# Side-chain changes in a minibinder for a STAS domain-containing protein

The target is a STAS domain-containing protein from Actinomycetes.

Target sequence: MEVIAPSEDRILRITPTDDPPGLRLAGELDATRHGELSEALSSHVAEEGDVRLDLAGLTFIDLGALSLLTSFVESRGGALRLVLDNLSPAVGNLIETVGWERLPGLVQGQRGTS

Starting binder: SKTLMEQLQERAIKLMPIHDKKHKAKFRKLRKEMGNPTGPTTEEQPRKFRELAKENLEDFKVDLEKILEEHREAVRRAAQ

All structures and binding effects described here are computed predictions, and none is an experimental measurement.

## Q45K

The starting design is the first incumbent, meaning the best design so far. Its Gln45, in helix 2, only grazes the target's Arg10, Glu28 and Asp30. Would the Q45K variant bind more weakly or more strongly?

Prediction: Much more weakly, most likely. The variant has no reliable bound arrangement, so there are no contacts to explain the loss. Gln45 stays.

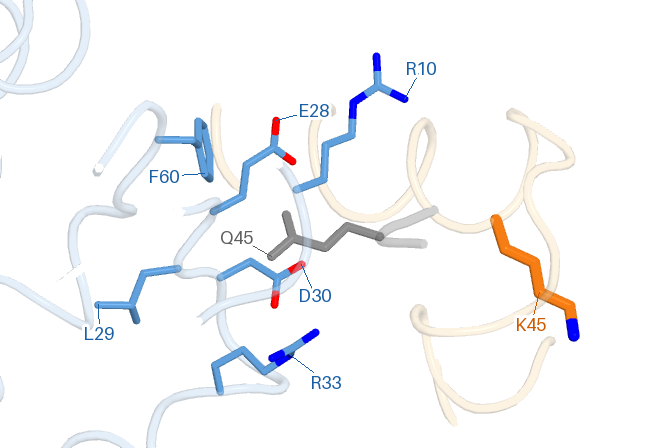
Q45K laid onto the incumbent's pose near target Arg10, Glu28 and Asp30, with the old side chain gray, the new one orange and target residues blue. Here and below, any dashes link polar atoms that lie close in one sampled model; some don't hold up in repeat predictions, and the text doesn't count them.

## Q45E

Glutamate puts a negative charge where binder Gln45 brushes the same three target residues. Hypothetically, would Q45E make binding worse or better?

Prediction: Far worse. Again the binder cannot be placed with confidence. Since both charges fare badly, a neutral side chain may suit this spot beside the target's mixed charges. Gln45 is kept.

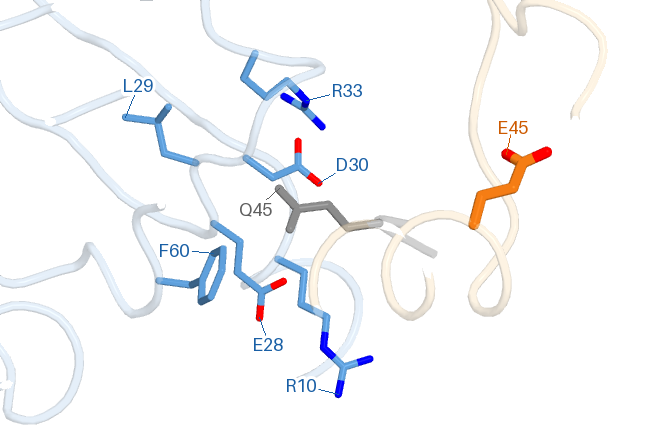
Q45E laid onto the incumbent's pose near target Arg10, Glu28 and Asp30.

## F60M

The binder's Phe60, in helix 2, rests against target Leu63 and Val98. Before F60M goes on the order sheet, does it hurt binding?

Prediction: Yes, severely. No dependable complex emerges. Methionine is also hydrophobic, but its flexible chain probably cannot replace a broad, rigid ring on this nonpolar patch. The incumbent stands.

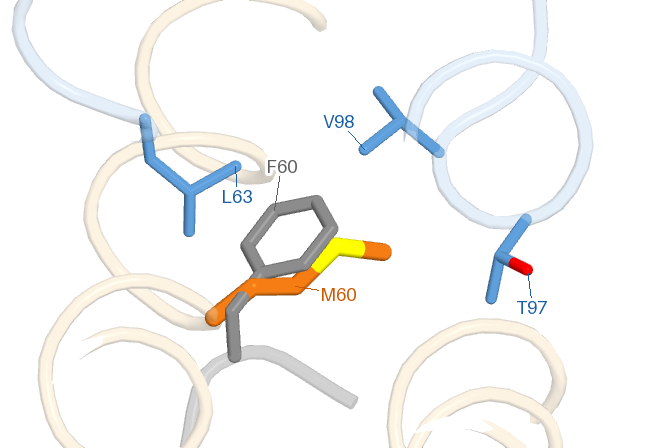
F60M with target Leu63, Thr97 and Val98.

## P46R

Pro46, in binder helix 2, makes no lasting contact with the target. Would the P46R variant bind more weakly than the incumbent, or more strongly?

Prediction: Much more strongly, most likely. Arg46 just reaches target Ser7 and Asp30, and binder Phe49 now lies against that aspartate. Such light contacts hardly explain so large a gain. Removing proline may steady the helix, and arginine may complement the nearby acid. P46R is carried forward.

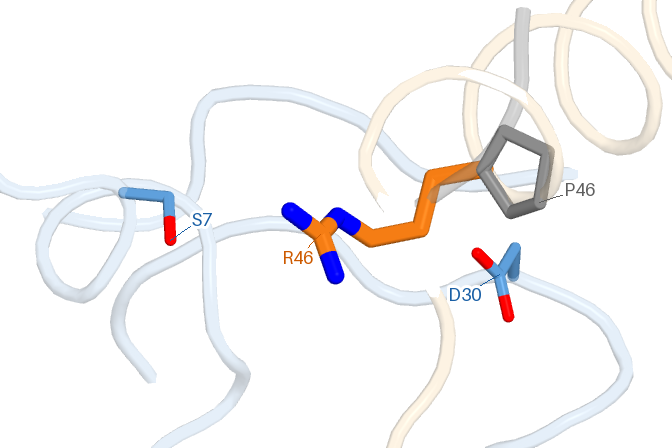
P46R with target Ser7 and Asp30.

## R46Q

The binder's new Arg46 skims target Ser7 and Asp30. Would R46Q, giving a shorter, neutral side chain, make binding worse or better?

Prediction: Far worse. The variant finds no convincing placement on the target. Glutamine is comfortable in helices, so the earlier gain probably involves arginine itself as well as any benefit from removing proline. Arg46 stays.

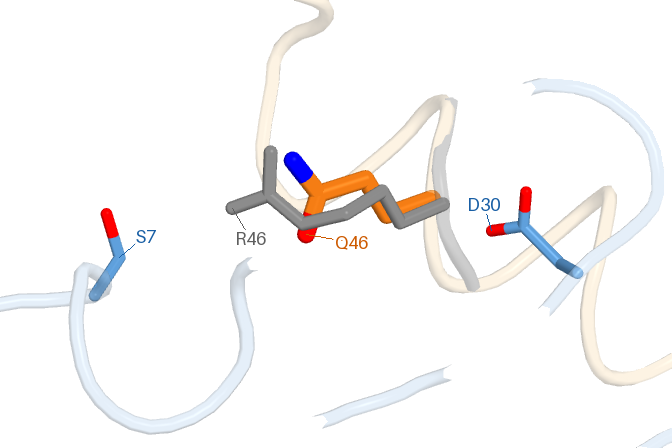
R46Q laid onto the incumbent's pose near target Ser7 and Asp30.

## F27V

Phe27, in binder helix 1, lies against target Ala31 and Thr32. Before ordering F27V, should we expect it to hurt binding?

Prediction: No, it helps. Val27 keeps the contact with target Ala31 and gives up Thr32. The ring may be bulkier than this site comfortably allows, though the contacts alone do not show why less is better. This variant becomes the incumbent.

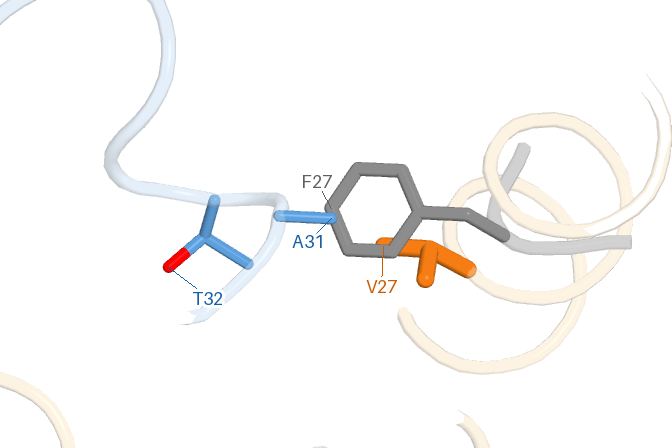
F27V with target Ala31 and Thr32.

## R50E

Arg50, in binder helix 2, forms a salt bridge with target Glu28, leans on target Phe60 and sits near the like charge of target Arg10. Would the R50E variant bind more weakly or more strongly?

Prediction: Much more weakly, most likely. Glu50 holds no steady contact, and binder His23 and Phe49 lose target Asp62 and Asp30, respectively. Reversing the charge probably turns attraction to Glu28 into repulsion. Arg50 is kept.

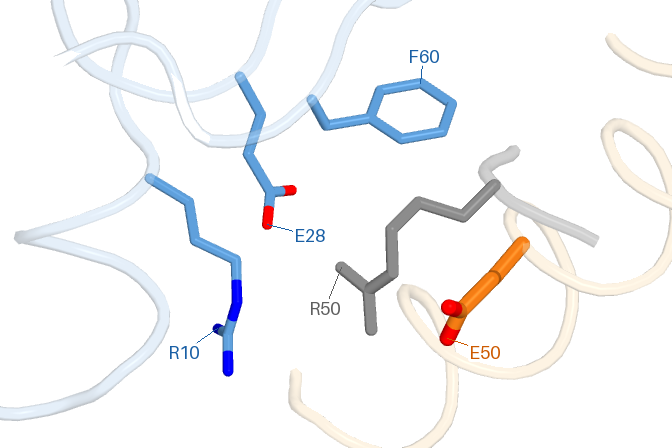
R50E with target Arg10, Glu28 and Phe60.

## R46N

In the incumbent, binder Arg46 lightly touches target Ser7, Arg10, Ile11, Glu28 and Asp30. Hypothetically, would R46N make binding worse or better?

Prediction: Far worse. Asn46 has no persistent target partner, and binder Leu64 parts from target Arg102. Asparagine lacks arginine's reach and charge and is less suited to a helix, any of which could contribute. The change is dropped.

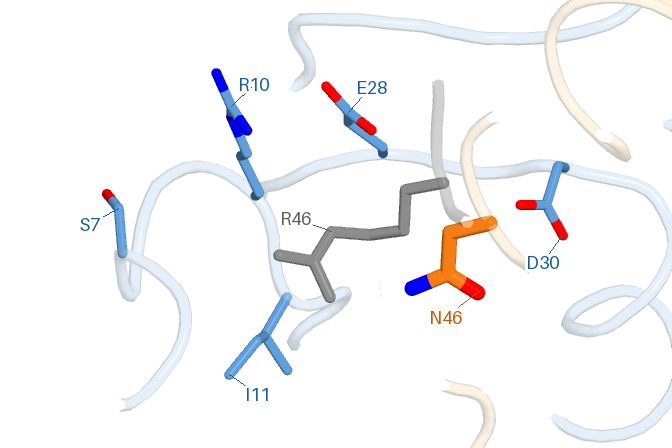
R46N with target Ser7, Arg10, Ile11, Glu28 and Asp30.

## D20N

Asp20, in binder helix 1, sits against target Gly64. Before D20N goes on the order sheet, does removing this charge hurt binding?

Prediction: Yes, binding suffers. Asn20 gains hydrogen bonds to the target's Gly64 backbone and Ser67. However, binder Lys24 loses its hydrogen bond to target His34, and binder Ile13 leaves target Arg102. The aspartate may help position Lys24, one helical turn away. Asp20 stays.

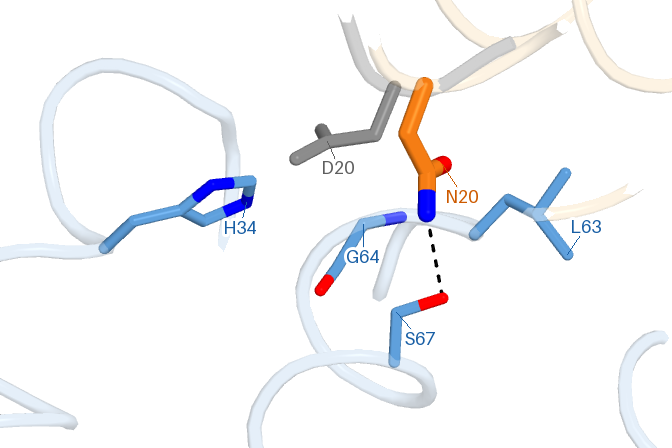
D20N with target His34, Leu63, Gly64 and Ser67.

## A12V

Ala12, in binder helix 1, touches target Arg102. Would the A12V variant bind more weakly than the incumbent, or more strongly?

Prediction: More strongly, most likely. Val12 still meets Arg102, binder Ile13 gains contact with target Leu103, and binder Leu64 moves from target Arg102 to Thr97. Valine plausibly covers more of the arginine's nonpolar stem. A12V is carried forward.

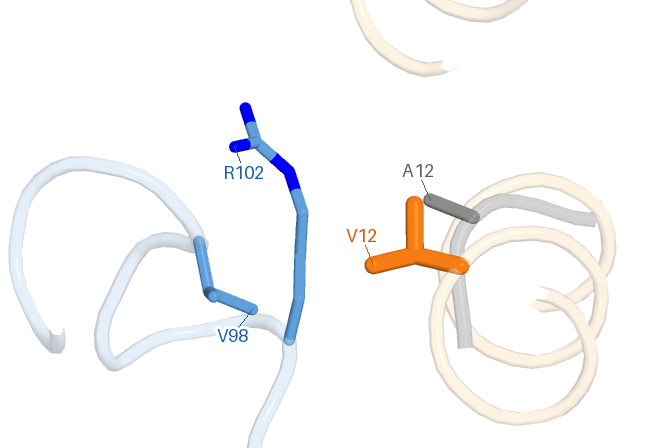
A12V with target Val98 and Arg102.

## D20N with Val12 in place

Binder Asp20 still rests on target Gly64 in the new incumbent. Would D20N make binding worse or better in this setting?

Prediction: Worse. Asn20 touches Gly64 without adding hydrogen bonds, and binder Ile13 and Leu64 lose target Leu103 and Thr97, respectively. The bond from binder Lys24 to target His34 disappears again, which supports an indirect role for the aspartate's charge. The incumbent stands.

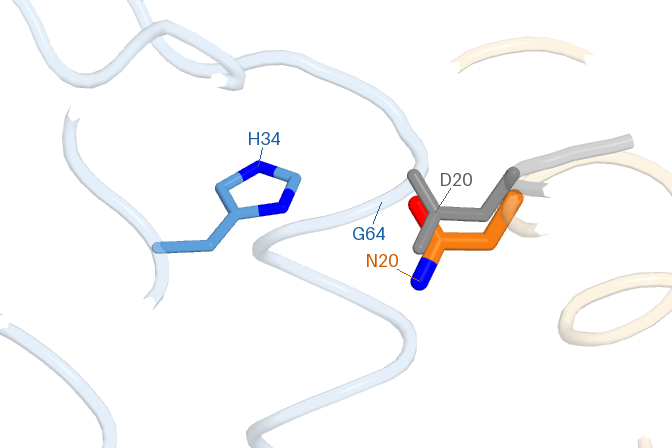
D20N with target His34 and Gly64.

## R46E

Binder Arg46 now makes glancing contact with target Arg10, Ile11, Glu28 and Asp30. Before ordering R46E, should we expect the charge reversal to hurt binding?

Prediction: Yes, binding suffers. Glu46 forms a salt bridge with target Arg10 but lies near the negative Glu28. Binder Ile13, His23 and Phe49 each lose a target contact. The new bridge apparently cannot offset the repulsion and lost packing, so Arg46 stays.

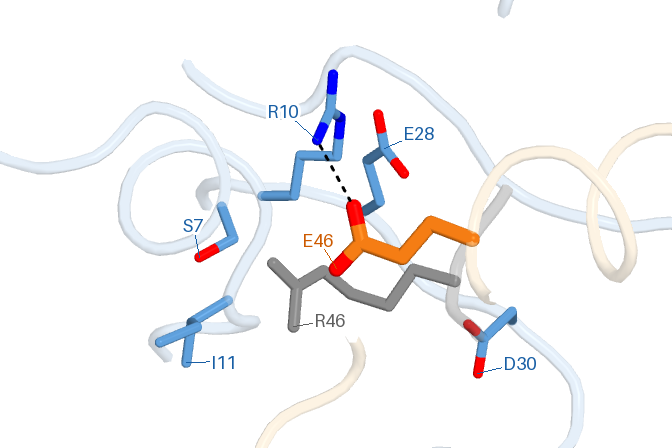
R46E with target Ser7, Arg10, Ile11, Glu28 and Asp30.

## L64E

Leu64, in binder helix 2, lies against target Thr97. Would the L64E variant bind more weakly or more strongly?

Prediction: Probably neither; the two are roughly equal. Glu64 forms a salt bridge with target Arg102. Among other shifts, binder Gln9 loses its hydrogen bond to the backbone of target Glu101, and binder Phe60 loses target Val98. Gains and losses seem to cancel, and Leu64 is kept.

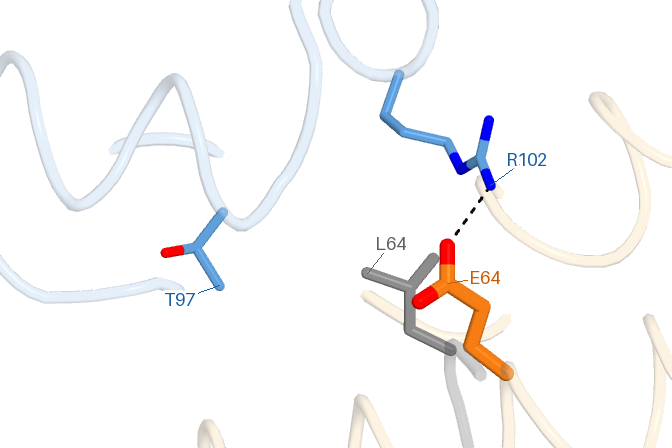
L64E with target Thr97 and Arg102.

## E43V

Glu43, in binder helix 2, makes a salt bridge with target Arg10. Hypothetically, would E43V make binding worse or better?

Prediction: Neither; it is about the same. Val43 has no regular target contact. Binder Leu8 picks up target Arg102, while binder Leu64 leaves target Thr97. The bridge may be worth little, as is common for charge pairs exposed to water. Glu43 stays.

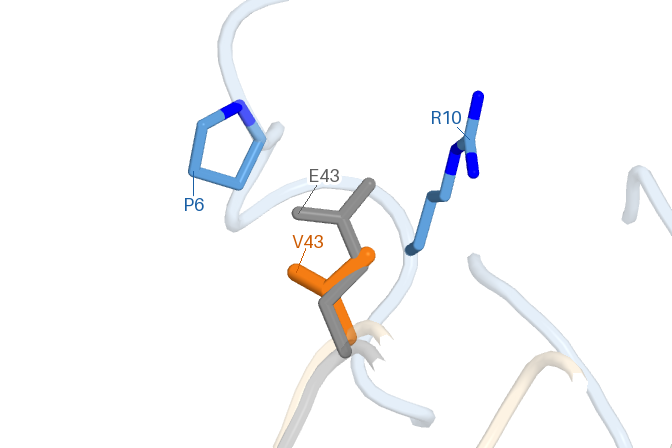
E43V with target Pro6 and Arg10.

## M16G

Met16, in binder helix 1, nestles among target Leu63, Leu66, Ser67 and Leu103. Before M16G goes on the order sheet, does it hurt binding?

Prediction: Yes, severely. Gly16 keeps none of these contacts, the binder shifts on the target, and binder Ile13 loses target Leu103. Glycine probably leaves the hydrophobic patch unfilled and may also loosen the helix. Met16 is kept.

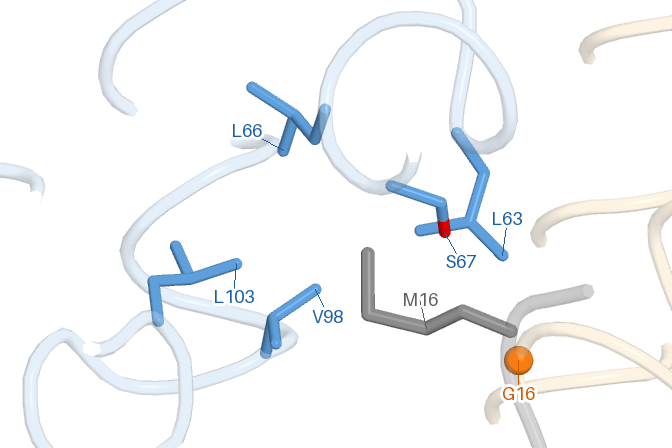
M16G with target Leu63, Leu66, Ser67, Val98 and Leu103.

## R50T

Binder Arg50 still pairs with target Glu28 and rests on target Phe60. Would the R50T variant bind more weakly than the incumbent, or more strongly?

Prediction: More weakly, most likely. Thr50 holds neither partner, binder Phe49 loses target Asp30 and Thr32, and binder His23 loses target Asp62. A loss even with a neutral replacement suggests that arginine's reach and positive charge are useful in themselves. Arg50 stays.

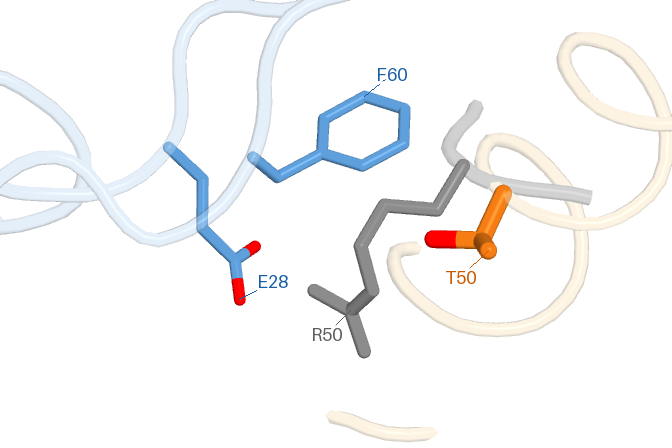
R50T with target Glu28 and Phe60.

## F49H

Phe49, in binder helix 2, presses against target Asp30 and Thr32. Hypothetically, would F49H make binding worse or better?

Prediction: Better. His49 forms a hydrogen bond with target Asp30. Binder Thr41 and Leu68 gain contact with target Thr32 and Arg102, respectively, although a few other contacts lapse and binder Arg46 nears the like charge of target Arg33. A polar ring that can donate a hydrogen bond probably suits the aspartate better than a nonpolar one. F49H is carried forward.

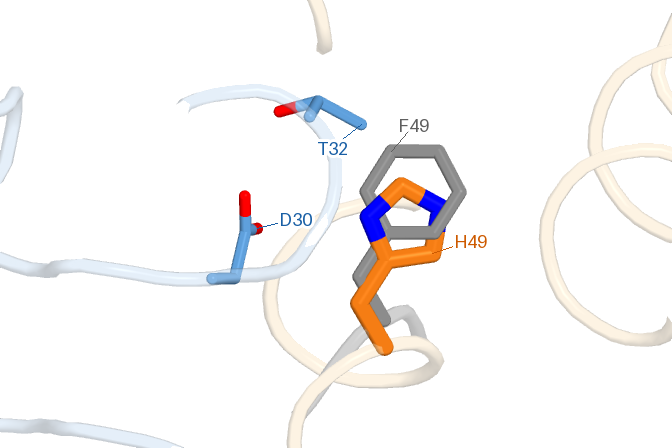
F49H with target Asp30 and Thr32.

## A12V/F27V/P46R/F49H

The best design overall carries these four changes. It is predicted to bind far better than the starting design, and its interface is modelled with confidence.

Final binder: SKTLMEQLQERVIKLMPIHDKKHKAKVRKLRKEMGNPTGPTTEEQRRKHRELAKENLEDFKVDLEKILEEHREAVRRAAQ

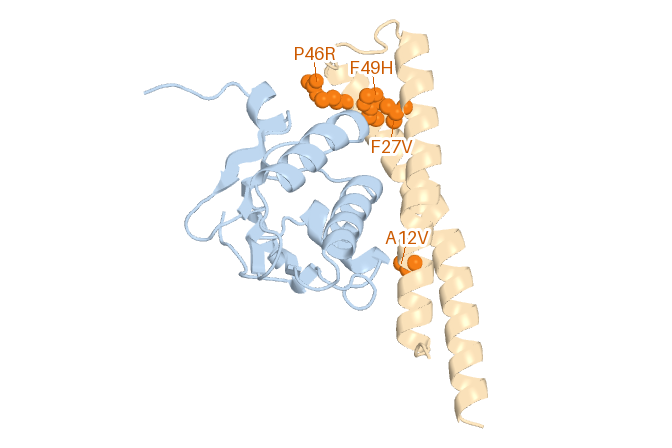
The whole final complex, with the target pale blue, the binder pale orange and the side chains of A12V/F27V/P46R/F49H as orange spheres.

## What this target wants from a binder

The predictions favor large hydrophobic side chains on the target patch formed by Leu63, Leu66, Val98 and Leu103. Binder Met16 and Phe60 supply them, and glycine at 16 or methionine at 60 is very costly. Valine is preferred to alanine at binder position 12, against target Arg102, and to phenylalanine at 27, against target Ala31.

Around the target's acidic Glu28 and Asp30, the predictions favor long positive side chains and a hydrogen-bond donor. Binder Arg50 makes the salt bridge, His49 makes the hydrogen bond, and Arg46 outranks every alternative tried despite its light contacts. Neighboring position 45 does better with neutral glutamine than with lysine or glutamate. In helix 1, Asp20 is favored over asparagine, possibly because it supports the bond from binder Lys24 to target His34.

Binder positions 43 and 64 each tolerate the one change tried, without benefit. The predictions argue against shortening or reversing the charge of the arginines at 46 and 50, and against adding a hydrogen bond or salt bridge without weighing the contacts lost elsewhere.